A tyrosine on a strand of the target, a Streptosporangiaceae protein of peptidase inhibitor family I36, presented its hydroxyl group within a site made largely of small or nonpolar residues. A series of nanobody variants was ranked against this site. All structures and binding outcomes were computational predictions, and none was measured experimentally.

Target sequence: MSVRRGARLVSLAALAGAAALSLAPQTARAAVEDCKPGSICAWSGYNYTGTMTYLSPGSGCVRPPFPILSIKNTFGSPGIPAVAAVYGSAGCTGPIIGGVGAGAGIPFLPQPGVSVFLAW

Starting nanobody sequence: QVQLVESGGALVQPGGSLRLSCAASGFTYDIVVMRWYRQAPGKEREWVAGINIGRGRTSYEDSVKGRFTISRDDARNTVYLQMNSLKPEDTAVYYCAALLVDWGPVLIFKDYWGQGTQVTVSS

Folding the sequences together gives this model.
């Protein structure tokens, strides 16, 4: 076992101890900047926070990997008017609870979205 | 106002083909996507295929890719679902649906549904 002393990083040692395990990752939160331009993204939290997923335009009706509370369509290029319609019920049935065309976002869906219709 | 009328449902043998039609009329808003859904007995309604009206781009549920083709007649606001290599599990009532967007001061998305047409795949 190499004595990596990353030890110095024990600096963390600031001894303050616990801090050492503070895993940077646990505070990483998705933000709208994490959504690559020309994509449709959805988040598990309001205002583009929490876990993010990409939703592929033209996929038809999809079930996101988690209920979504915000969605952003970052298409800004003329000529590709991808749209997403968010449903509070499975299977892209029932009432539409929000929709985004190119450049639009909904930071506060009125209820969790459980299916999304993705068209181009 | 918007009316969607499906037609073409029938009884066909496994491996057969069938073409469904959906005539749309009464538009006061832009239709963005025409879609086909289906509902088998005892199951939830599921999306099958869609076509973007402006560009003609199509999308399909995985179980029908390569067997079903959605298309449109630009001149008459009619979409078709060509169903090939039909299987017993394709048996369902097929519904046409239209996603409309009102591009006025507030962007509003609306769904409209047809009454359905029965497709039965059986010996």
């Amino acid at each position: 076992m190499s004595v990596r002393r990353g030890a110095r990083l024990v600096s963390l040692a600031a001894l303050a101890g616990a801090a050492a395990l503070s895993l940077a990752p646990q505070t990483a939160r998705a933000a709208v900047e994490d959504c690559k331009p020309g994509s449709i993204c959805a988040w598990s939290g309001y205002n583009y926070t929490g876990t993010m997923t990409y939703l592929s335009p033209g996929s038809g009706c999809v079930r996101p990997p988690f209920p979504i509370l915000s969605i952003k369509n970052t298409f800004g290029s003329p000529g590709i008017p991808a749209v997403a319609a968010v449903y509070g019920s499975a299977g892209c049935t029932g009432p539409i609870i929000g929709g985004v065309g190119a450049g639009a976002g909904i930071p506060f869906l009125p209820q969790p979205g459980v299916s999304v219709f993705l068209a181009w | 106002q918007v009316q969607l009328v499906e037609s073409g449902g029938a009884l066909v043998q496994p491996g057969g083909s069938l073409r469904l039609s959906c005539a749309a009329s009464g538009f006061t808003y832009d239709i963005v996507v025409m879609r086909w859904y289906r509902q088998a007995p005892g199951k939830e309604r599921e999306w099958v295929a869609g076509i973007n009206i402006g560009r003609g781009r199509t999308s399909y549920e995985d179980s029908v890719k390569g067997r079903f083709t959605i298309s449109r007649d630009d001149a008459r606001n009619t979409v078709y679902l060509q169903m090939n290599s039909l299987k017993p599990e394709d048996t369902a009532v097929y519904y046409c649906a239209a996603l409309l967007v009102d591009w006025g001061p507030v962007l509003i998305f609306k769904d409209y549904w047809g009454q359905g047409t029965q497709v039965t795949v059986s010996s």

Residues were numbered sequentially along each chain, not by an antibody scheme.

## Leu107His and Phe109Gly

Both mutations lay in the binder's CDR3, where Leu107 had grazed target Gly101 and Phe109 had rested against Val83, Ile96 and Gly99. Predicted binding was a regression from the starting design, which remained the running best. His107 made a backbone-to-backbone hydrogen bond with target Gly99 and met Ala104, and binder Trp103 reached Gly101, but Gly109 only brushed Ile96. Lost nonpolar bulk at 109 was a plausible cause, although the mutations were not separated.

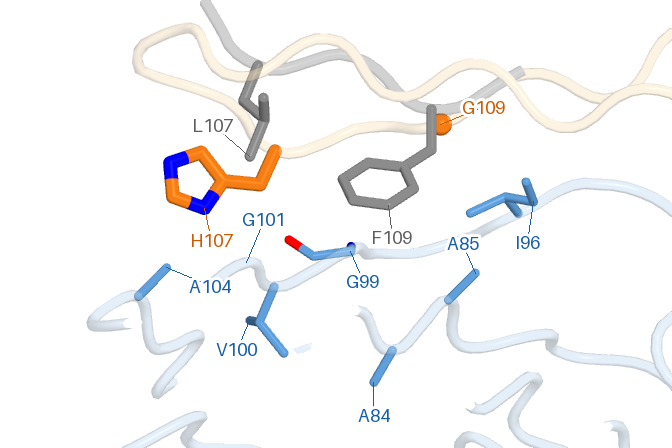
Leu107His and Phe109Gly near target Ile96, Gly99, Gly101 and Ala104, with old side chains gray, new ones orange and target residues blue. These views use one predicted model apiece and draw its polar contacts as dashes; the text follows the consensus of the predictions, so the two can differ.

## Val32Pro

In CDR1, Val32 had made only glancing contact with target Val83. Upon Val32Pro, the complex was predicted to form about as readily, and valine was retained. Proline had no stable target contact, suggesting that valine's light touch had contributed little.

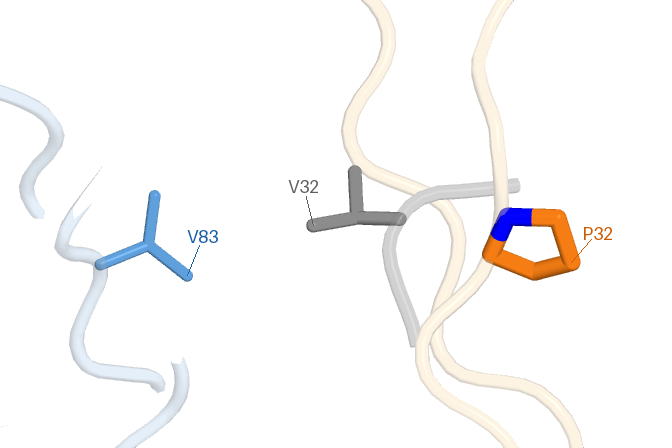
Val32Pro beside target Val83.

## Phe109Leu

This mutation replaced the CDR3 ring lying on target Val83, Ile96 and Gly99. The variant's predicted affinity was higher than that of the running best, and it was carried forward. Leu109 kept those partners and added Ala85, while binder Leu107 gained contact with target Val100. A branched aliphatic side chain probably fitted this nonpolar strand surface better than a broad ring.

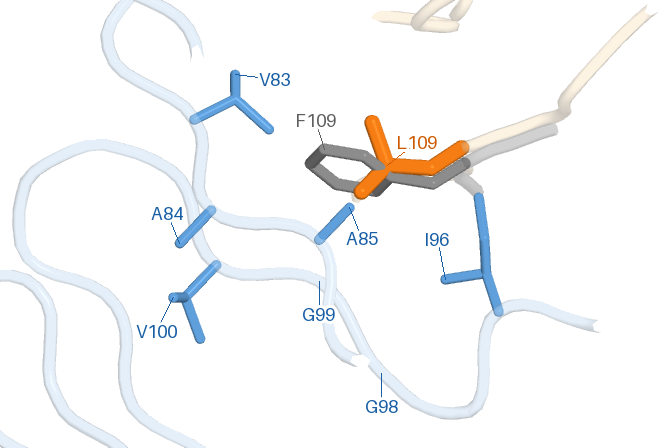
Phe109Leu among target Val83, Ala85, Ile96, Gly99 and Val100.

## Ser59Arg

The binder's Ser59, in CDR2, had skimmed the target loop from Gly58 to Gly60. Ser59Arg was a predicted regression from the running best and was dropped. Arginine lay against target Gly58 and Ser59 and hydrogen-bonded to the Gly58 backbone. These added contacts did not explain the decline, though confining a long, charged side chain may have carried a cost.

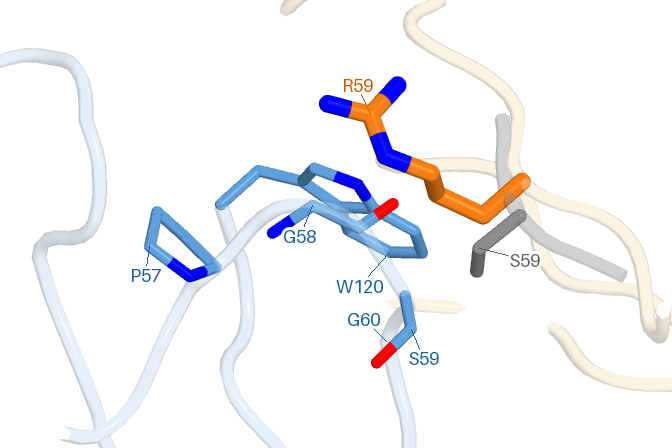
Binder Ser59Arg beside target Gly58, Ser59 and Gly60.

## Leu99Ser

Leu99 of CDR3 had lightly touched target Ala85, Tyr87 and Ile96. Upon Leu99Ser, the complex was predicted to form far less readily, so leucine stayed. The variant could not be placed reliably on the target. Despite its faint contacts, leucine may have excluded water from this patch or supported the shape of CDR3, roles ill suited to a small polar residue.

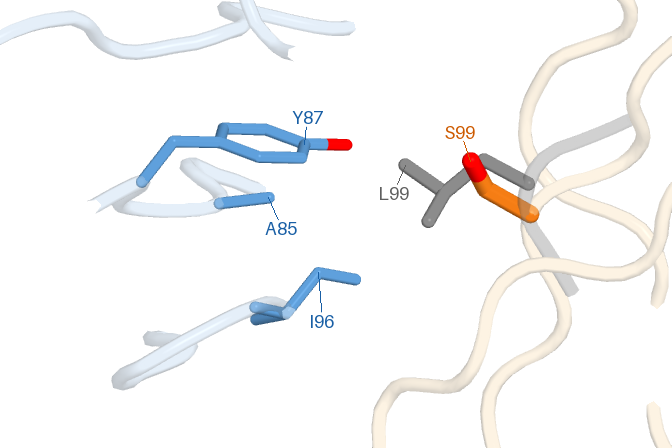
The Leu99Ser site with target Ala85, Tyr87 and Ile96.

## Asp111Phe

Asp111 of CDR3 had hydrogen-bonded to target Tyr87 and sat against both it and Ile96. The Asp111Phe variant's computed affinity was far lower than that of the running best, and it was set aside. No dependable binding arrangement emerged. Phenylalanine could not accept a hydrogen bond as the carboxylate had, and its bulk may also have crowded the site.

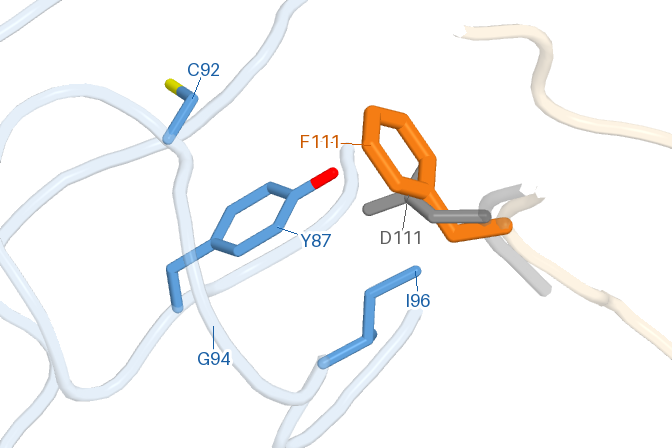
Asp111Phe, overlaid on the earlier design's pose, near target Tyr87, Cys92 and Ile96.

## Val33Leu

In CDR1, Val33 had rested on target Phe117 and Ala119. In predicted binding, Val33Leu was a step back from the running best and was not kept. Leucine touched the same residues, so the contacts offered no explanation. The shorter, beta-branched valine may have better suited the space or the local backbone.

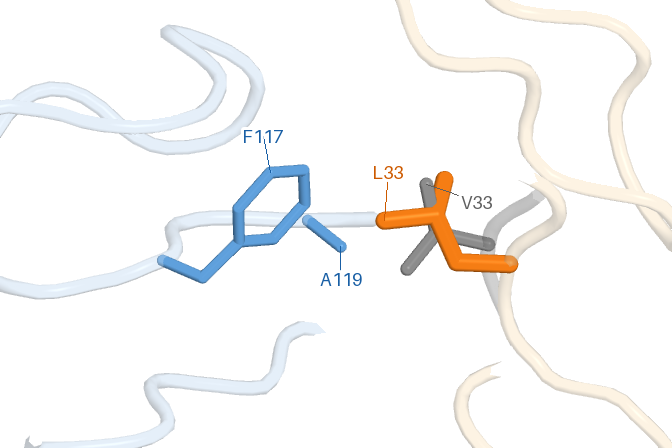
Val33Leu against target Phe117 and Ala119.

## Val33Ile and Arg35Asn

This CDR1 variant changed Val33, which had contacted target Phe117 and Ala119, and Arg35, which had hydrogen-bonded to Tyr87 and leaned on Phe117. With both mutations, the modelled complex formed far less readily, and neither was retained.

Ile33 kept valine's partners, and Asn35 still met Phe117 but lacked the bond to Tyr87. Binder Tyr37 lost its hydrogen bond to the target Cys92 backbone and its contact with Thr93, and binder Asn52 no longer packed against Trp120. New contacts from binder Arg55, Ser59 and Leu99 to target Pro81, Gly58 and Phe117, respectively, did not compensate. Asparagine was probably too short to reach Tyr87, although isoleucine may have shared the blame.

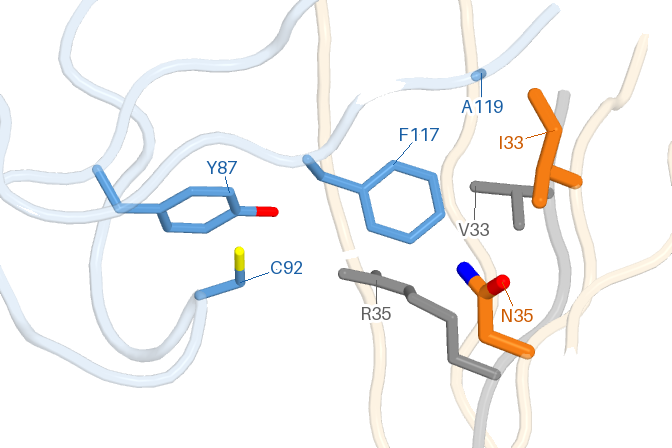
Val33Ile and Arg35Asn with target Tyr87, Cys92, Phe117 and Ala119.

## Asp111Arg

This mutation reversed the charge of the CDR3 aspartate that had bonded to target Tyr87 and touched Ile96. Expected affinity fell far below that of the running best, so aspartate remained. The prediction settled on no trustworthy complex. Arginine, like phenylalanine, was larger and lacked an acceptor oxygen, suggesting that the position needed a compact hydrogen-bond acceptor.

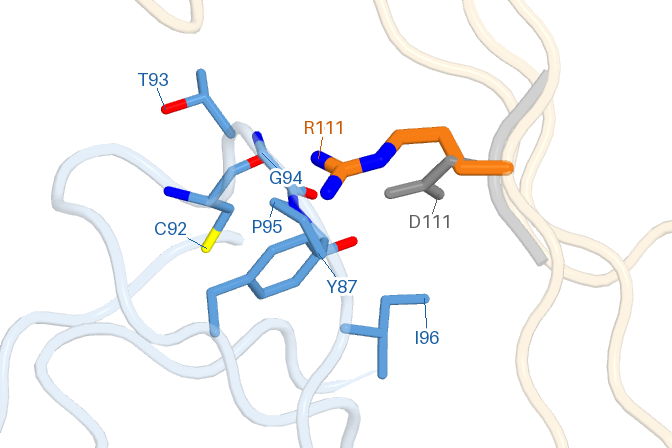
Asp111Arg, overlaid on the earlier design's pose, near target Tyr87 and Cys92 through Ile96.

## Tyr29His and Asn52Arg

Tyr29 of CDR1 had made no persistent target contact, whereas Asn52 of CDR2 had touched target Ala119 and Trp120 and hydrogen-bonded to the latter's backbone. The pair was a predicted improvement on the running best, and both were carried forward. His29 likewise found no steady partner. Arg52 stayed against Trp120 but bonded instead to the target Pro81 backbone, while binder Val33 lost contact with Ala119. Arginine's reach between these loop residues was a plausible explanation, but neither mutation was tested alone.

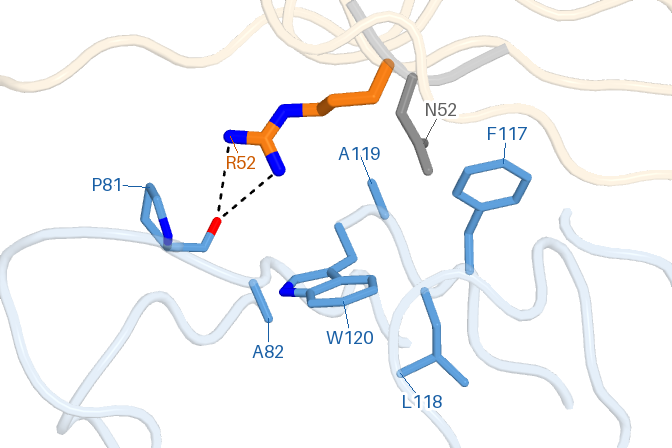
Asn52Arg with target Pro81, Ala119 and Trp120.

## Arg35Glu

Binder Arg35 had hydrogen-bonded to target Tyr87 while lying against Phe117. Upon Arg35Glu, the complex was predicted to form far less readily, and arginine was kept. No reliable docked structure was obtained. The shorter, acidic side chain probably failed to replace the bond to Tyr87, and it may have repelled binder Asp111, which engaged the same tyrosine.

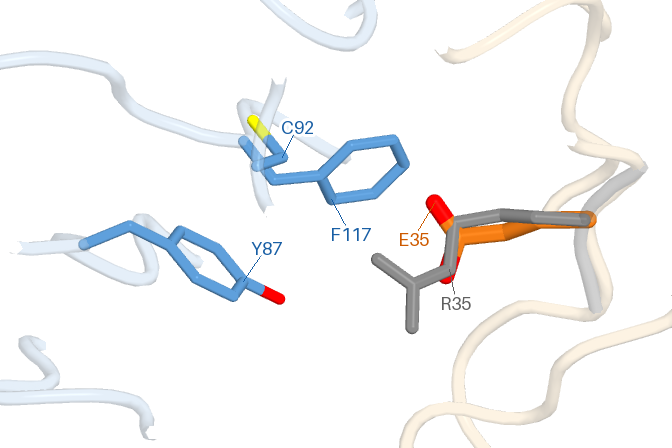
The Arg35Glu site with target Tyr87, Cys92 and Phe117.

## Val32Leu

In the running best, Val32 of CDR1 now sat against target Val83. The Val32Leu variant's computed affinity was higher, and it became the running best. Leu32 contacted both Val83 and Ala119, although binder Arg55 lost contact with target Ile80, and binder Leu109 with Gly99. The longer side chain seemingly covered nonpolar surface that neither valine nor proline had reached.

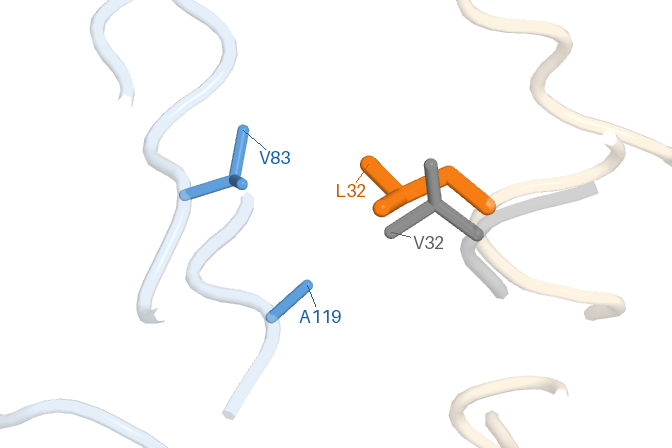
Val32Leu beside target Val83 and Ala119.

## Arg35Leu and Arg55Glu

Arg35 of CDR1 had engaged target Tyr87 and Phe117, and Arg55 of CDR2 had rested on Pro81. Replacing both gave a predicted regression from the running best, and the variant was discarded. Leu35 kept only Phe117, and Glu55 had no lasting contact. Binder Asp111 gained target Ile96 but lost both its hydrogen bond and its packing with Tyr87, and binder Leu32 left Ala119. The loss of bonding to Tyr87 fitted the other results at position 35, though Arg55Glu may also have contributed.

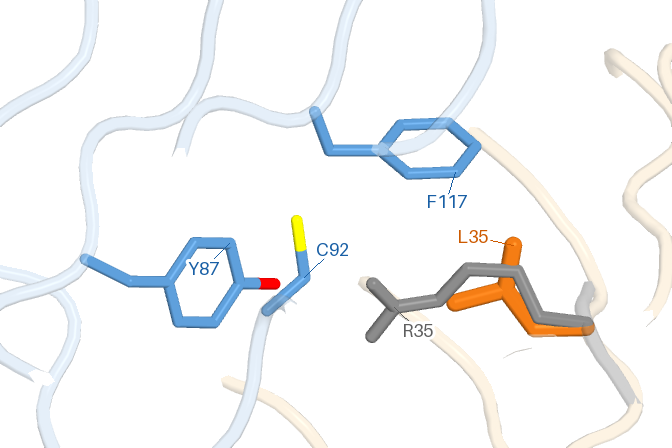
Arg35Leu with target Tyr87, Cys92 and Phe117.

## Ser59Gln

Binder Ser59 had sat at the fringe of target Gly58, Ser59, Gly60 and Phe117. Upon Ser59Gln, the modelled complex formed about as readily, and serine stayed. Glutamine touched target Gly60 and hydrogen-bonded to the backbones of Pro57 and Leu118. As with arginine, extra bonds here brought no gain, perhaps because they merely replaced bonds to water.

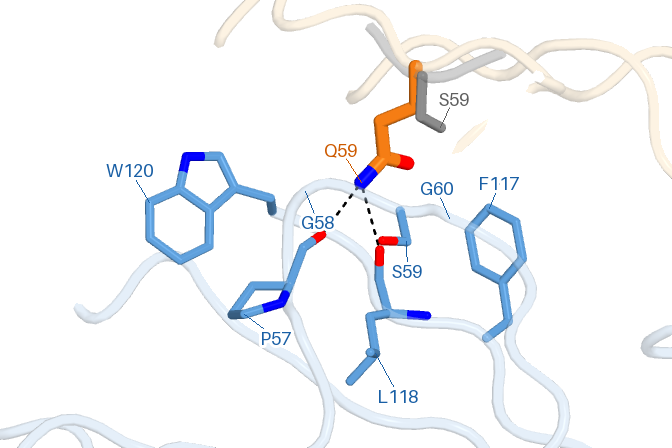
Binder Ser59Gln near target Pro57, Gly60, Phe117 and Leu118.

## Leu109Pro

Leu109 of CDR3 had covered target Ala85 and Ile96. The Leu109Pro variant's predicted affinity was lower than that of the running best, so leucine was retained. Proline kept both partners and added Gly99, leaving the decline unexplained by contacts. Its rigid ring and missing backbone amide hydrogen may have disturbed CDR3.

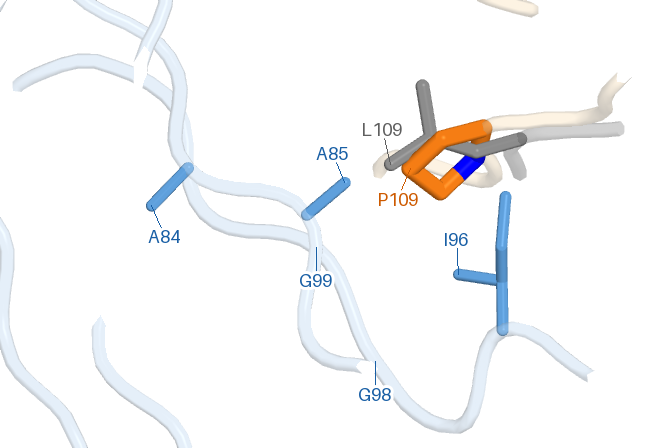
Leu109Pro with target Ala85, Ile96 and Gly99.

## Final design and site preferences

The overall best carried Tyr29His, Val32Leu, Asn52Arg and Phe109Leu. It ranked far above the starting design in predicted binding, with a confidently modelled interface.

Final nanobody sequence: QVQLVESGGALVQPGGSLRLSCAASGFTHDILVMRWYRQAPGKEREWVAGIRIGRGRTSYEDSVKGRFTISRDDARNTVYLQMNSLKPEDTAVYYCAALLVDWGPVLILKDYWGQGTQVTVSS

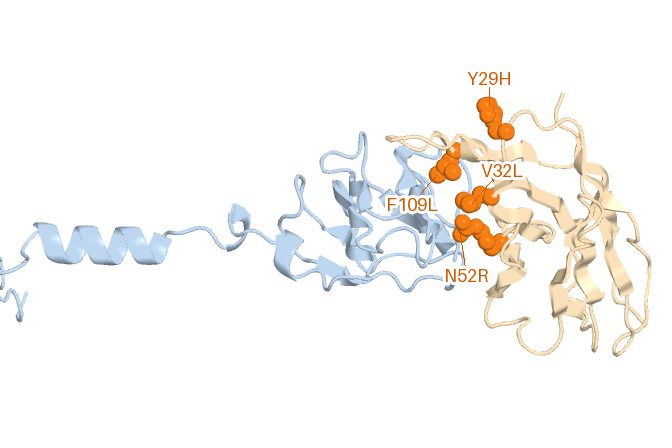
The final complex, with the target pale blue, the binder pale orange and side chains differing from the start as orange spheres.

The predictions favored a binder that hydrogen-bonded to target Tyr87 through both Arg35 and Asp111 and surrounded them with well-fitted aliphatic side chains. These were leucine at 32 against target Val83 and Ala119, valine at 33 against Phe117, and leucines at 99 and 109 near Ala85 and Ile96. Arginine at 52, tested only alongside His29, spanned target Pro81 and Trp120. The binder's framework aromatics, never varied, also formed part of the interface, with Tyr37 on target Cys92 and Thr93 and Trp47 on Gly60, Cys61 and Phe117.

The predictions disfavored every variant that replaced Arg35 or Asp111, as well as serine at 99, leucine at 33, proline at 109 and the pairing of Gly109 with His107. Longer polar side chains at 59 added hydrogen bonds without improving predicted binding.